Mutating a nanobody against a putative Se/S carrier protein-like domain

The starting design was a 118-residue nanobody (VHH) modeled against a putative Se/S carrier protein-like domain-containing protein from Bacillota. All structures and outcomes here are computational predictions, and none has been measured by experiment.

Target sequence: MGKPMIMVNSITYAMKGRDILFSHGIKSYVERTPRGNEIGGCGYSIYVPERTDEAEKILTDMGIKILGRAERDGIS

Starting nanobody: QVQLVESGGGLVQAGGSLRLSCVVSGSVFGTAIFGWYRQAPGKQRELVAAISSDGDTDYVDSVKGRFTISKDNAKKTVYLQMNSLKPEDTADYFCNLQYSTHPPLDVWGQGTQVTVSS

In silico complex, binder last:
């Protein structure tokens, strides 16, 4: 099973989310949402290797709309 | 190894235009997600524009209608066309590349300075 990713509306929200998490000391990466997990066609996600639940709360508190979670790579 | 080299910065009067270039060396271009960022003195680095591997673009509100991100796959180059420049656009501008590998990679250029005089 792949590790969880946080799905967001747009590439700029994904990039902003990564920047927010970096300012909170949380390592993360912007990736295209794997096929089979997309909402509304093409999508973008923030991969947070170790602190996904904490990251999700920080992003929500900072106003980033979260669509849900996806698995990294689409391989499970 | 992937390297990003930005160019095209300079001094310009308000209302003017500049085009920034980010040349990518290495074997990875078509699968990457690119962003242009900027950092003004004493401020945090902020996103300006992004372009996906599929060519979809998006912009932060403060630059919509003024800035255009694009890429040329043959030249492995990402562009930022900046029009109607304002003093608030003064910053060091950085190109960012991310691509999905195991582990994922996040690569930055050294930046190019843009100064907009009033």
């Amino acid at each position: 099973m792949g590790k969880p990713m946080i799905m967001v509306n747009s590439i700029t929200y994904a990039m902003k989310g990564r920047d927010i998490l970096f300012s909170h000391g949380i390592k993360s990466y912007v990736e295209r949402t794997p096929r089979g997990n997309e909402i509304g066609g093409c999508g973008y996600s923030i991969y947070v290797p170790e602190r996904t639940d904490e990251a999700e709360k920080i992003l929500t508190d900072m106003g980033i709309k979260i669509l849900g979670r996806a698995e990294r790579d689409g391989i499970s | 190894q992937v390297q990003l080299v930005e160019s095209g910065g300079g001094l310009v009067q308000a209302g003017g235009s500049l085009r920034l270039s980010c040349v990518v060396s290495g074997s990875v271009f078509g699968t990457a997600i690119f962003g242009w960022y900027r950092q003004a003195p004493g401020k945090q680095r902020e996103l300006v524009a992004a372009i996906s591997s599929d060519g979809d673009t998006d912009y932060v509100d403060s630059v919509k209608g003024r800035f255009t991100i694009s890429k040329d796959n043959a030249k492995k180059t990402v562009y930022l066309q900046m029009n109607s420049l304002k003093p608030e656009d003064t910053a060091d501008y950085f190109c960012n590349l991310q691509y999905s590998t195991h582990p994922p990679l996040d690569v930055w250029g050294q930046g190019t300075q843009v100064t907009v005089s009033s």

Numbering runs sequentially along each chain, without an antibody numbering scheme. The nanobody's framework residues Y37 and L47 lay against a helical face of the target carrying T12, M15, R18 and D19. From CDR1 and CDR2, I33, A50 and S52 covered a patch around target I11, V30 and Y44, while D54 paired with target R32 and D58 hydrogen-bonded to target T12. CDR3 held target R18 through N96, Q98 and D106, and reached across target Y29 and E31 toward R72. Every mutation below was in the nanobody, and each design was built from and compared with the current lead, initially this starting design.

1. I33V with P104S was disfavored by the calculation. I33 had rested against target I11, V30, E31 and Y44, whereas the shorter valine only grazed I11, M15 and V30. In CDR3, serine kept the proline's contact with target Y29 but lost Y47 and R72. Both mutations removed nonpolar contact, so either could have contributed.

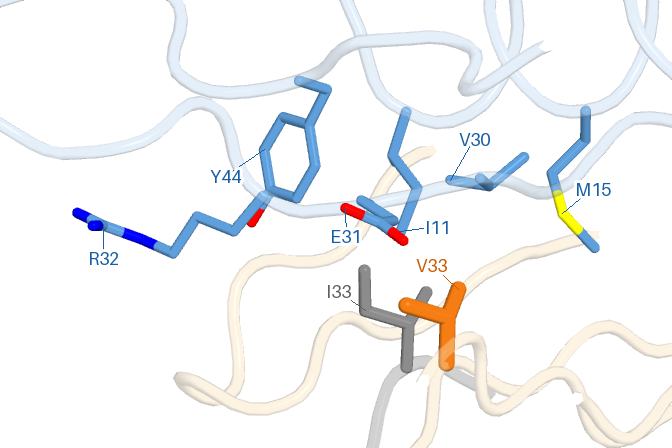
I33V near target I11, V30, E31 and Y44, with the old side chain in gray, the new one in orange and target residues in blue. Throughout, dashed lines are the polar contacts of just the one model drawn; the description keeps to bonds found in a majority of the models.

2. T31E, F34M and H102P together left predicted binding about the same, and were not kept. Neither CDR1 position engaged the target before or after. Proline gave up the hydrogen bonds from H102 to target R72 and D73, while nanobody D56 gained one to target Y44. The histidine's bonds may have been worth little, or their loss may have been offset.

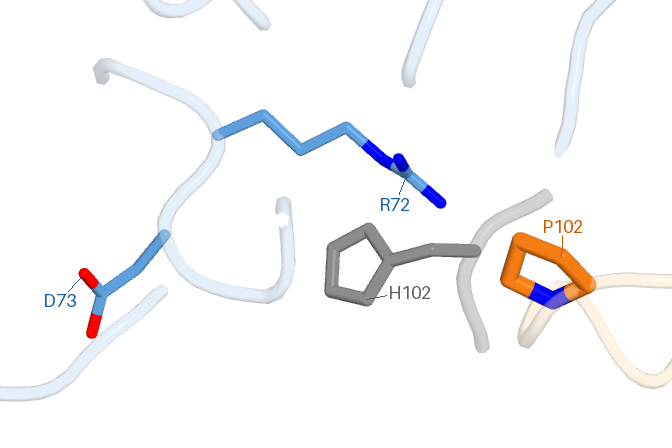
H102P with target R72 and D73.

3. G35R with I51L was expected to be a far weaker binder. G35 had lightly touched target M15, and I51 target I11. The mutant could not be placed reliably on the target, so its contacts are unknown. A long, charged arginine probably fitted poorly in a glycine's space near the methionine, though I51L was not ruled out.

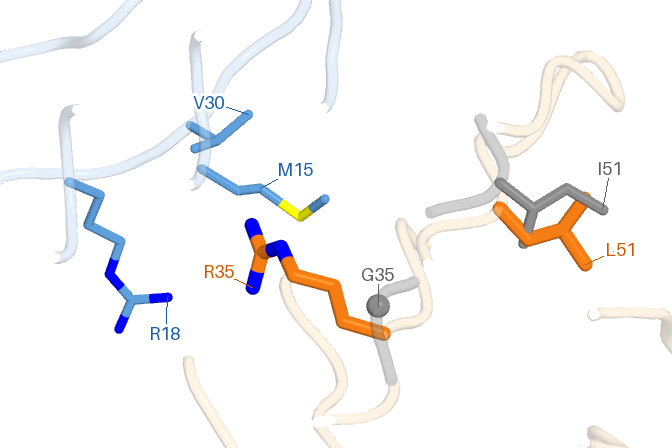
G35R and I51L with target M15, R18 and V30.

4. The calculation neither favored nor disfavored S52M with H102P. In CDR2, methionine traded the serine's hydrogen bond to target Y44 for nonpolar contact across I11, V30 and Y44, and nanobody D56 gained bonds to target R32 and Y44. In exchange, nanobody I33 lost most of its contacts and P102 made none. The starting design remained the current lead.

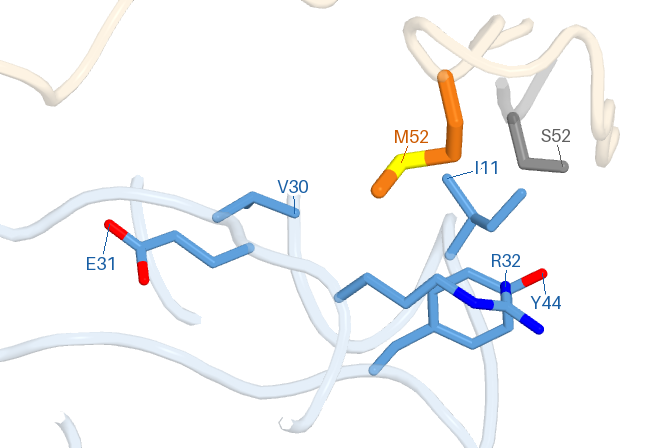
S52M among target I11, V30 and Y44.

5. S52M with T101K was favored by the calculation and became the current lead. M52 lay across target I11, V30, R32 and Y44, largely taking over from nanobody I33. D56 again bonded to target R32 and Y44, and A50 settled against target M15. K101 lost the threonine's backbone hydrogen bond to target R72 and put a positive charge near it. The contacts made the flexible, nonpolar methionine the likelier source of the gain, but it had brought no net gain in design 4, so its partner mutation evidently mattered.

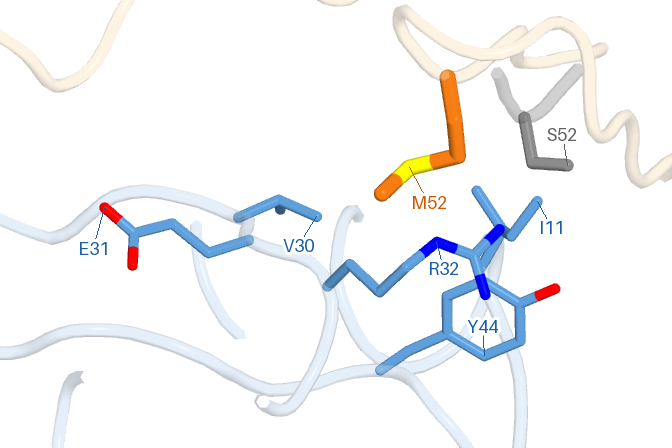
S52M with target I11, V30, R32 and Y44.

6. Y59F with S100Y gave a weaker predicted binder. Position 59 only brushed target T12 with either ring. In the current lead, S100 touched target Y29 and hydrogen-bonded to target E31 and, through its backbone, R72. Tyrosine leaned on E31 and R72 but lost those bonds and the Y29 contact, suggesting that its hydroxyl sat too far out to replace the serine's.

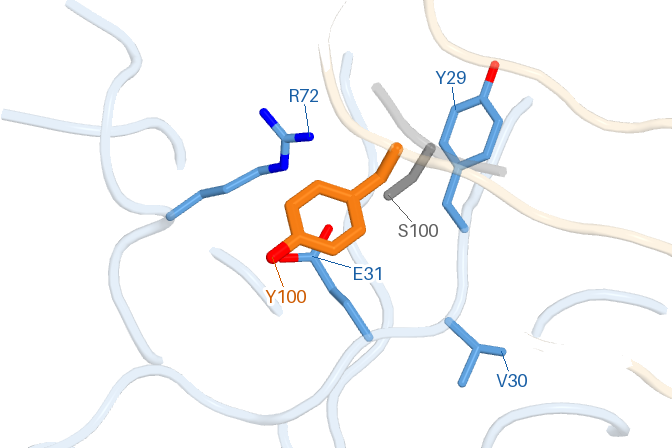
S100Y beside target Y29, E31 and R72.

7. A50G with M52H made no clear difference to the prediction, and the current lead stayed. Glycine loosened the contact with target M15. Histidine kept target R32 and Y44 but left I11 and V30, and nanobody D58 lost its hydrogen bonds to the target backbone. Nanobody I33 regained target I11 and D56 pressed against target R32 and Y44, which may have compensated.

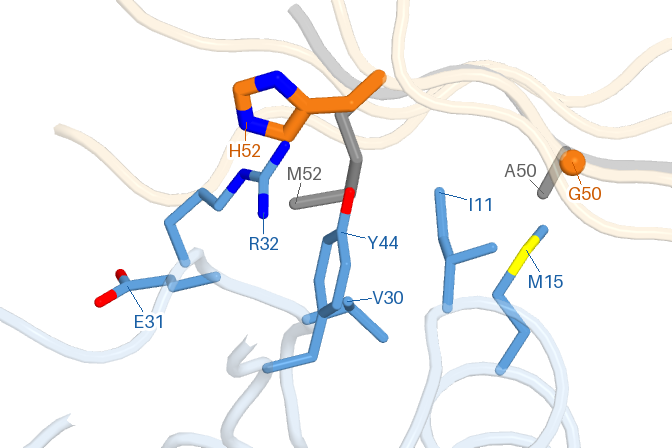
M52H and A50G with target I11, M15, V30, R32 and Y44.

8. The calculation disfavored T57S with S100K. Position 57 stayed at the edge of target I11. Lysine replaced the serine's hydrogen bond to target E31 with a salt bridge, but also brought its charge close to target R72. With an acid and a base both nearby, repulsion may have cancelled the benefit of pairing.

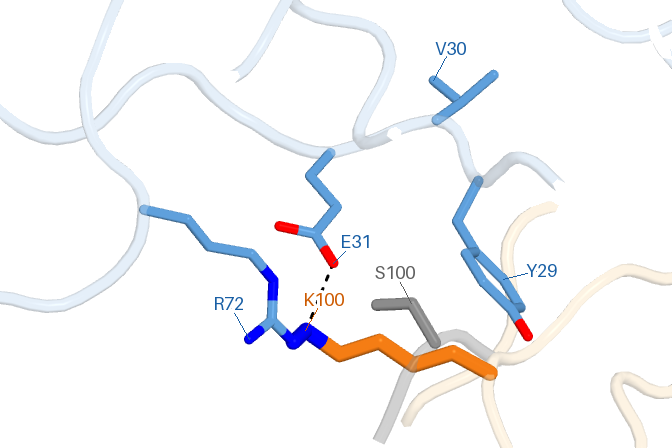
S100K near target Y29, E31 and R72.

9. G35A with S100R was expected to bind more weakly. Alanine, like glycine, made only slight contact with target M15. Arginine lay against target Y29 and Y47 and formed a salt bridge with E31, yet it too approached target R72 and lost the serine's backbone bond to it. As with lysine, pairing with E31 was not enough, although the added methyl at position 35 could have shared the cost.

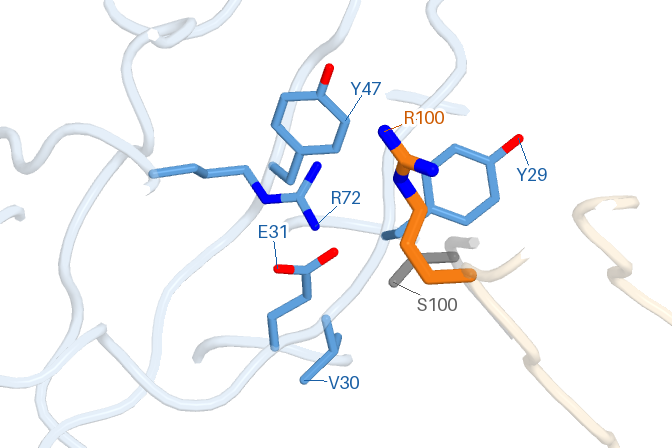
S100R with target Y29, E31, Y47 and R72.

10. A50V, D58V and Y59S were together disfavored by the calculation. V50 added target I11 to the alanine's M15 contact, and S59 lost the tyrosine's faint touch on target T12. The largest change was at position 58, where aspartate had hydrogen-bonded to target T12 and to the backbone of I11 and T12. Valine kept only nonpolar contact with I11. Backbone NH groups at the start of a helix often welcome a carboxylate, so losing it was a plausible cause.

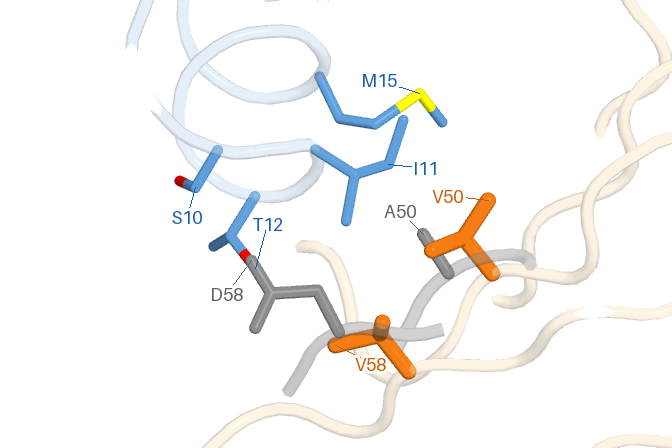
D58V and A50V with target I11, T12 and M15.

11. With G35L and Y59F, predicted binding weakened. Leucine reached target M15 more fully than glycine had, but nanobody Y37 and A50 both lost their contact with it, and M52 slipped off target R32. F59 still only brushed target T12. The leucine seemed to displace existing contacts in making its own.

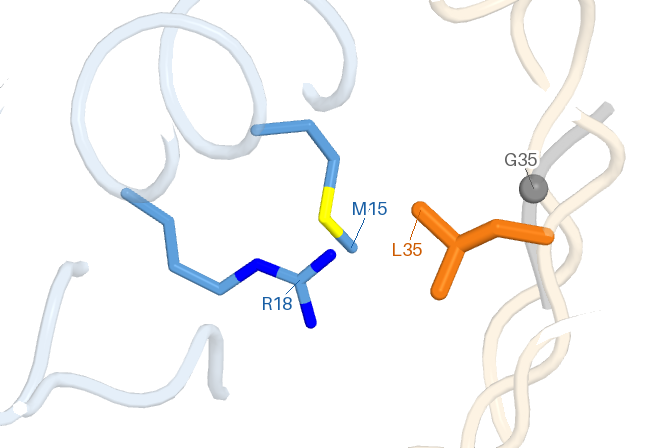
G35L beside target M15 and R18.

12. M52I, D54E and Y99W produced a design expected to be a weaker binder. The branched isoleucine kept target I11 and Y44 but missed V30 and R32. Glutamate preserved the aspartate's charge yet lost its salt bridge to target R32, perhaps because the extra length misplaced the carboxylate. Position 99 remained on the fringe of target Y29. The visible losses thus lay mainly in CDR2.

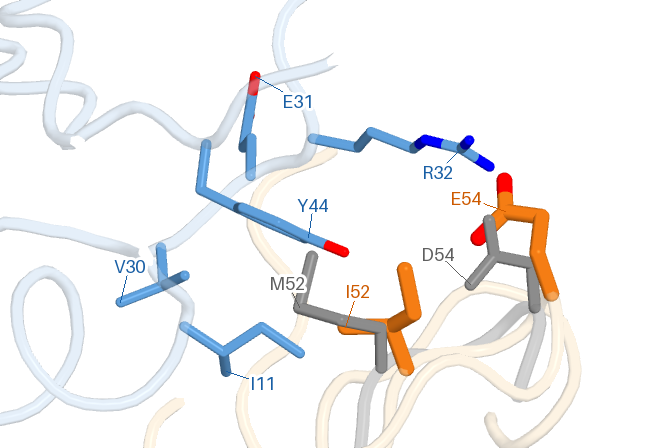
M52I and D54E with target I11, V30, R32 and Y44.

13. I33V with F34M was expected to be a stronger binder and became the current lead. Valine retained target V30, the isoleucine's only remaining partner, and nanobody M52 extended onto target E31. Position 34 stayed away from the target. In design 1 the same valine had given up broad contact, but here M52 covered that patch and may have benefited from a smaller neighbor. A contribution from F34M remained possible.

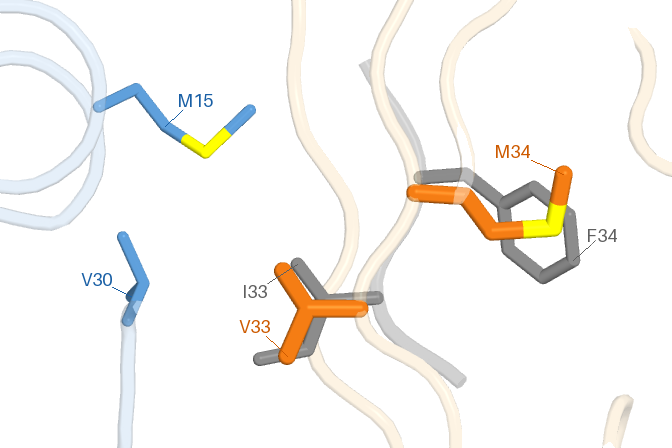
I33V and F34M with target M15 and V30.

14. V33I with S100G was strongly disfavored by the calculation. The restored isoleucine touched target V30 just as valine had. Glycine kept the backbone hydrogen bond to target R72 but lost the serine's contacts with Y29 and E31, and may have made CDR3 more flexible. Those losses, renewed crowding beside nanobody M52, or both could have explained the drop.

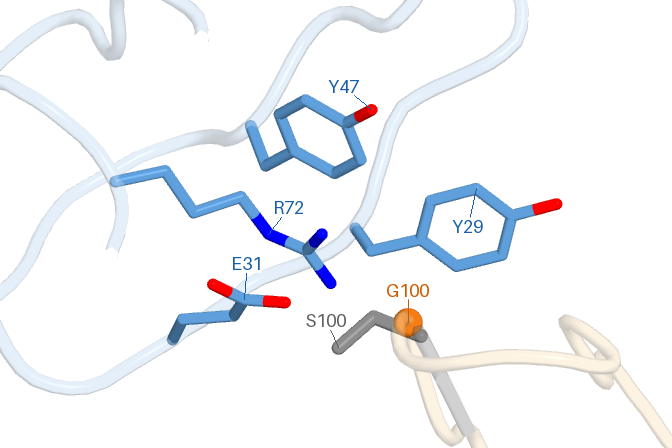
S100G with target Y29, E31 and R72.

15. The calculation favored T31E, S53G and H102P, and this design became the current lead. None of these positions held a stable target contact before or after, H102 having already lost its original bonds. Nanobody K101 no longer sat close to target R72, which may have eased repulsion. Glycine and proline can also alter loop shape, but the contacts did not show which mutation helped.

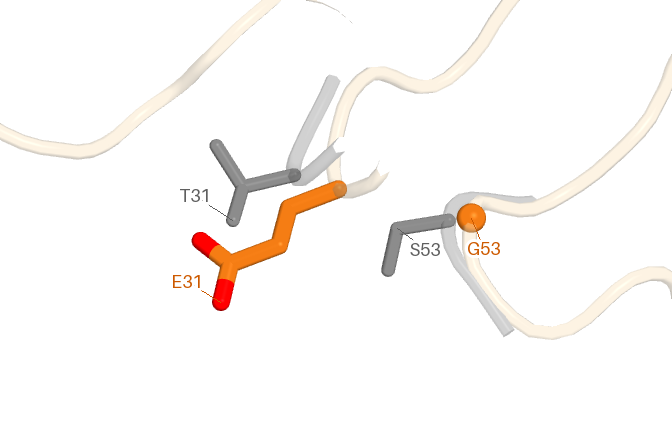
T31E and S53G, with no target residue close enough to be drawn.

16. V33I with G53S, which reversed two earlier mutations, was expected to be a much weaker binder. Position 33 still touched target V30, and position 53 still made no contact. Elsewhere, nanobody M52 lost target E31 and D58 lost its bond to the backbone of target I11. The effect therefore appeared indirect, possibly through the seating of CDR2. Both designs that restored I33 had fallen steeply, although each carried a second mutation.

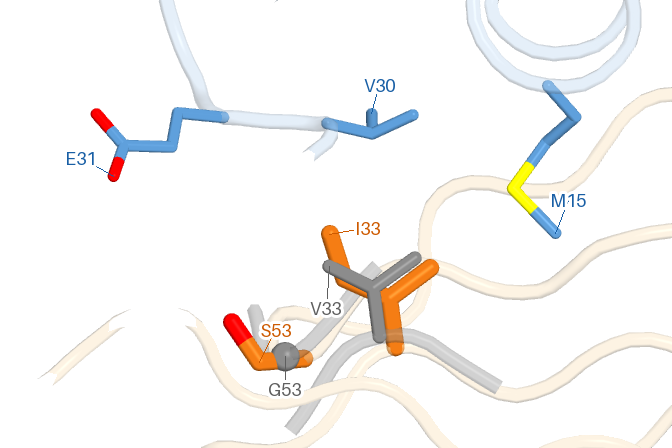
V33I and G53S with target M15, V30 and E31.

17. T57S with S100P was disfavored by the calculation. Position 57 again only grazed target I11, but neighboring D58 lost its bonds to the backbone of target I11 and T12. Proline kept contact with target Y29 and E31 and gained a backbone hydrogen bond to R72, but had no hydroxyl to bond to E31. Either loss could have mattered.

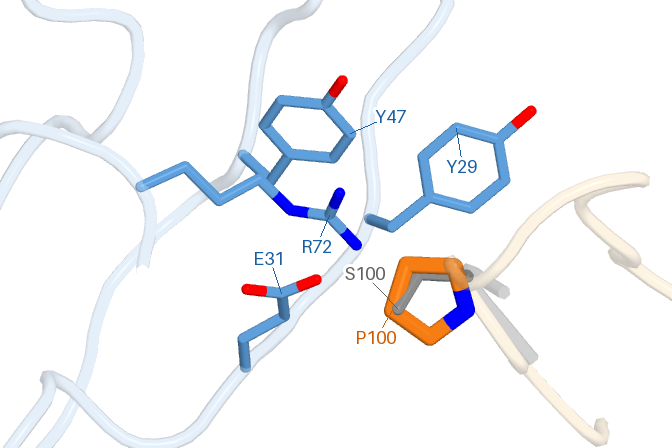
S100P near target Y29, E31 and R72.

Design 15 was the best overall and was predicted to be a far stronger binder than the starting design, with a confidently modeled interface. It carried T31E, I33V, F34M, S52M, S53G, T101K and H102P.

Final nanobody: QVQLVESGGGLVQAGGSLRLSCVVSGSVFGEAVMGWYRQAPGKQRELVAAIMGDGDTDYVDSVKGRFTISKDNAKKTVYLQMNSLKPEDTADYFCNLQYSKPPPLDVWGQGTQVTVSS

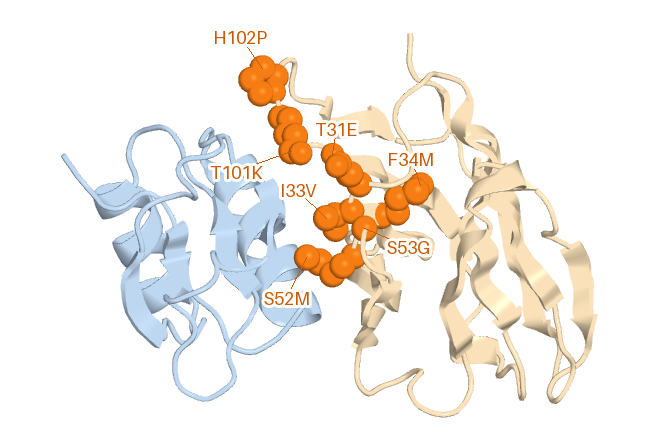
The final complex, with the target in pale blue, the nanobody in pale orange and side chains that differ from the start as orange spheres.

For this target, the predictions favored a long, flexible nonpolar side chain at nanobody position 52, spanning target I11, V30 and Y44, with a compact valine at 33 beside it. Around that patch they favored aspartates: D54 and D56 facing target R32, and D58 bonding to target T12 and the nearby backbone. At position 100 they favored a small hydrogen-bond donor for target E31, since every design that replaced the serine fared worse. Nanobody Y37 and L47 on the target helix, and N96, Q98 and D106 around target R18, also carried the interface, though they were never varied. Glycine at 53 and proline at 102 belonged to a favored combination without touching the target.

The predictions argued against enlarging nanobody G35 near target M15, putting aromatic or positive side chains at 100, removing the carboxylate at 58, lengthening the one at 54, and restoring I33 alongside M52. Because every design changed several residues at once, these preferences are inferences, firmest where they recurred with different partner mutations.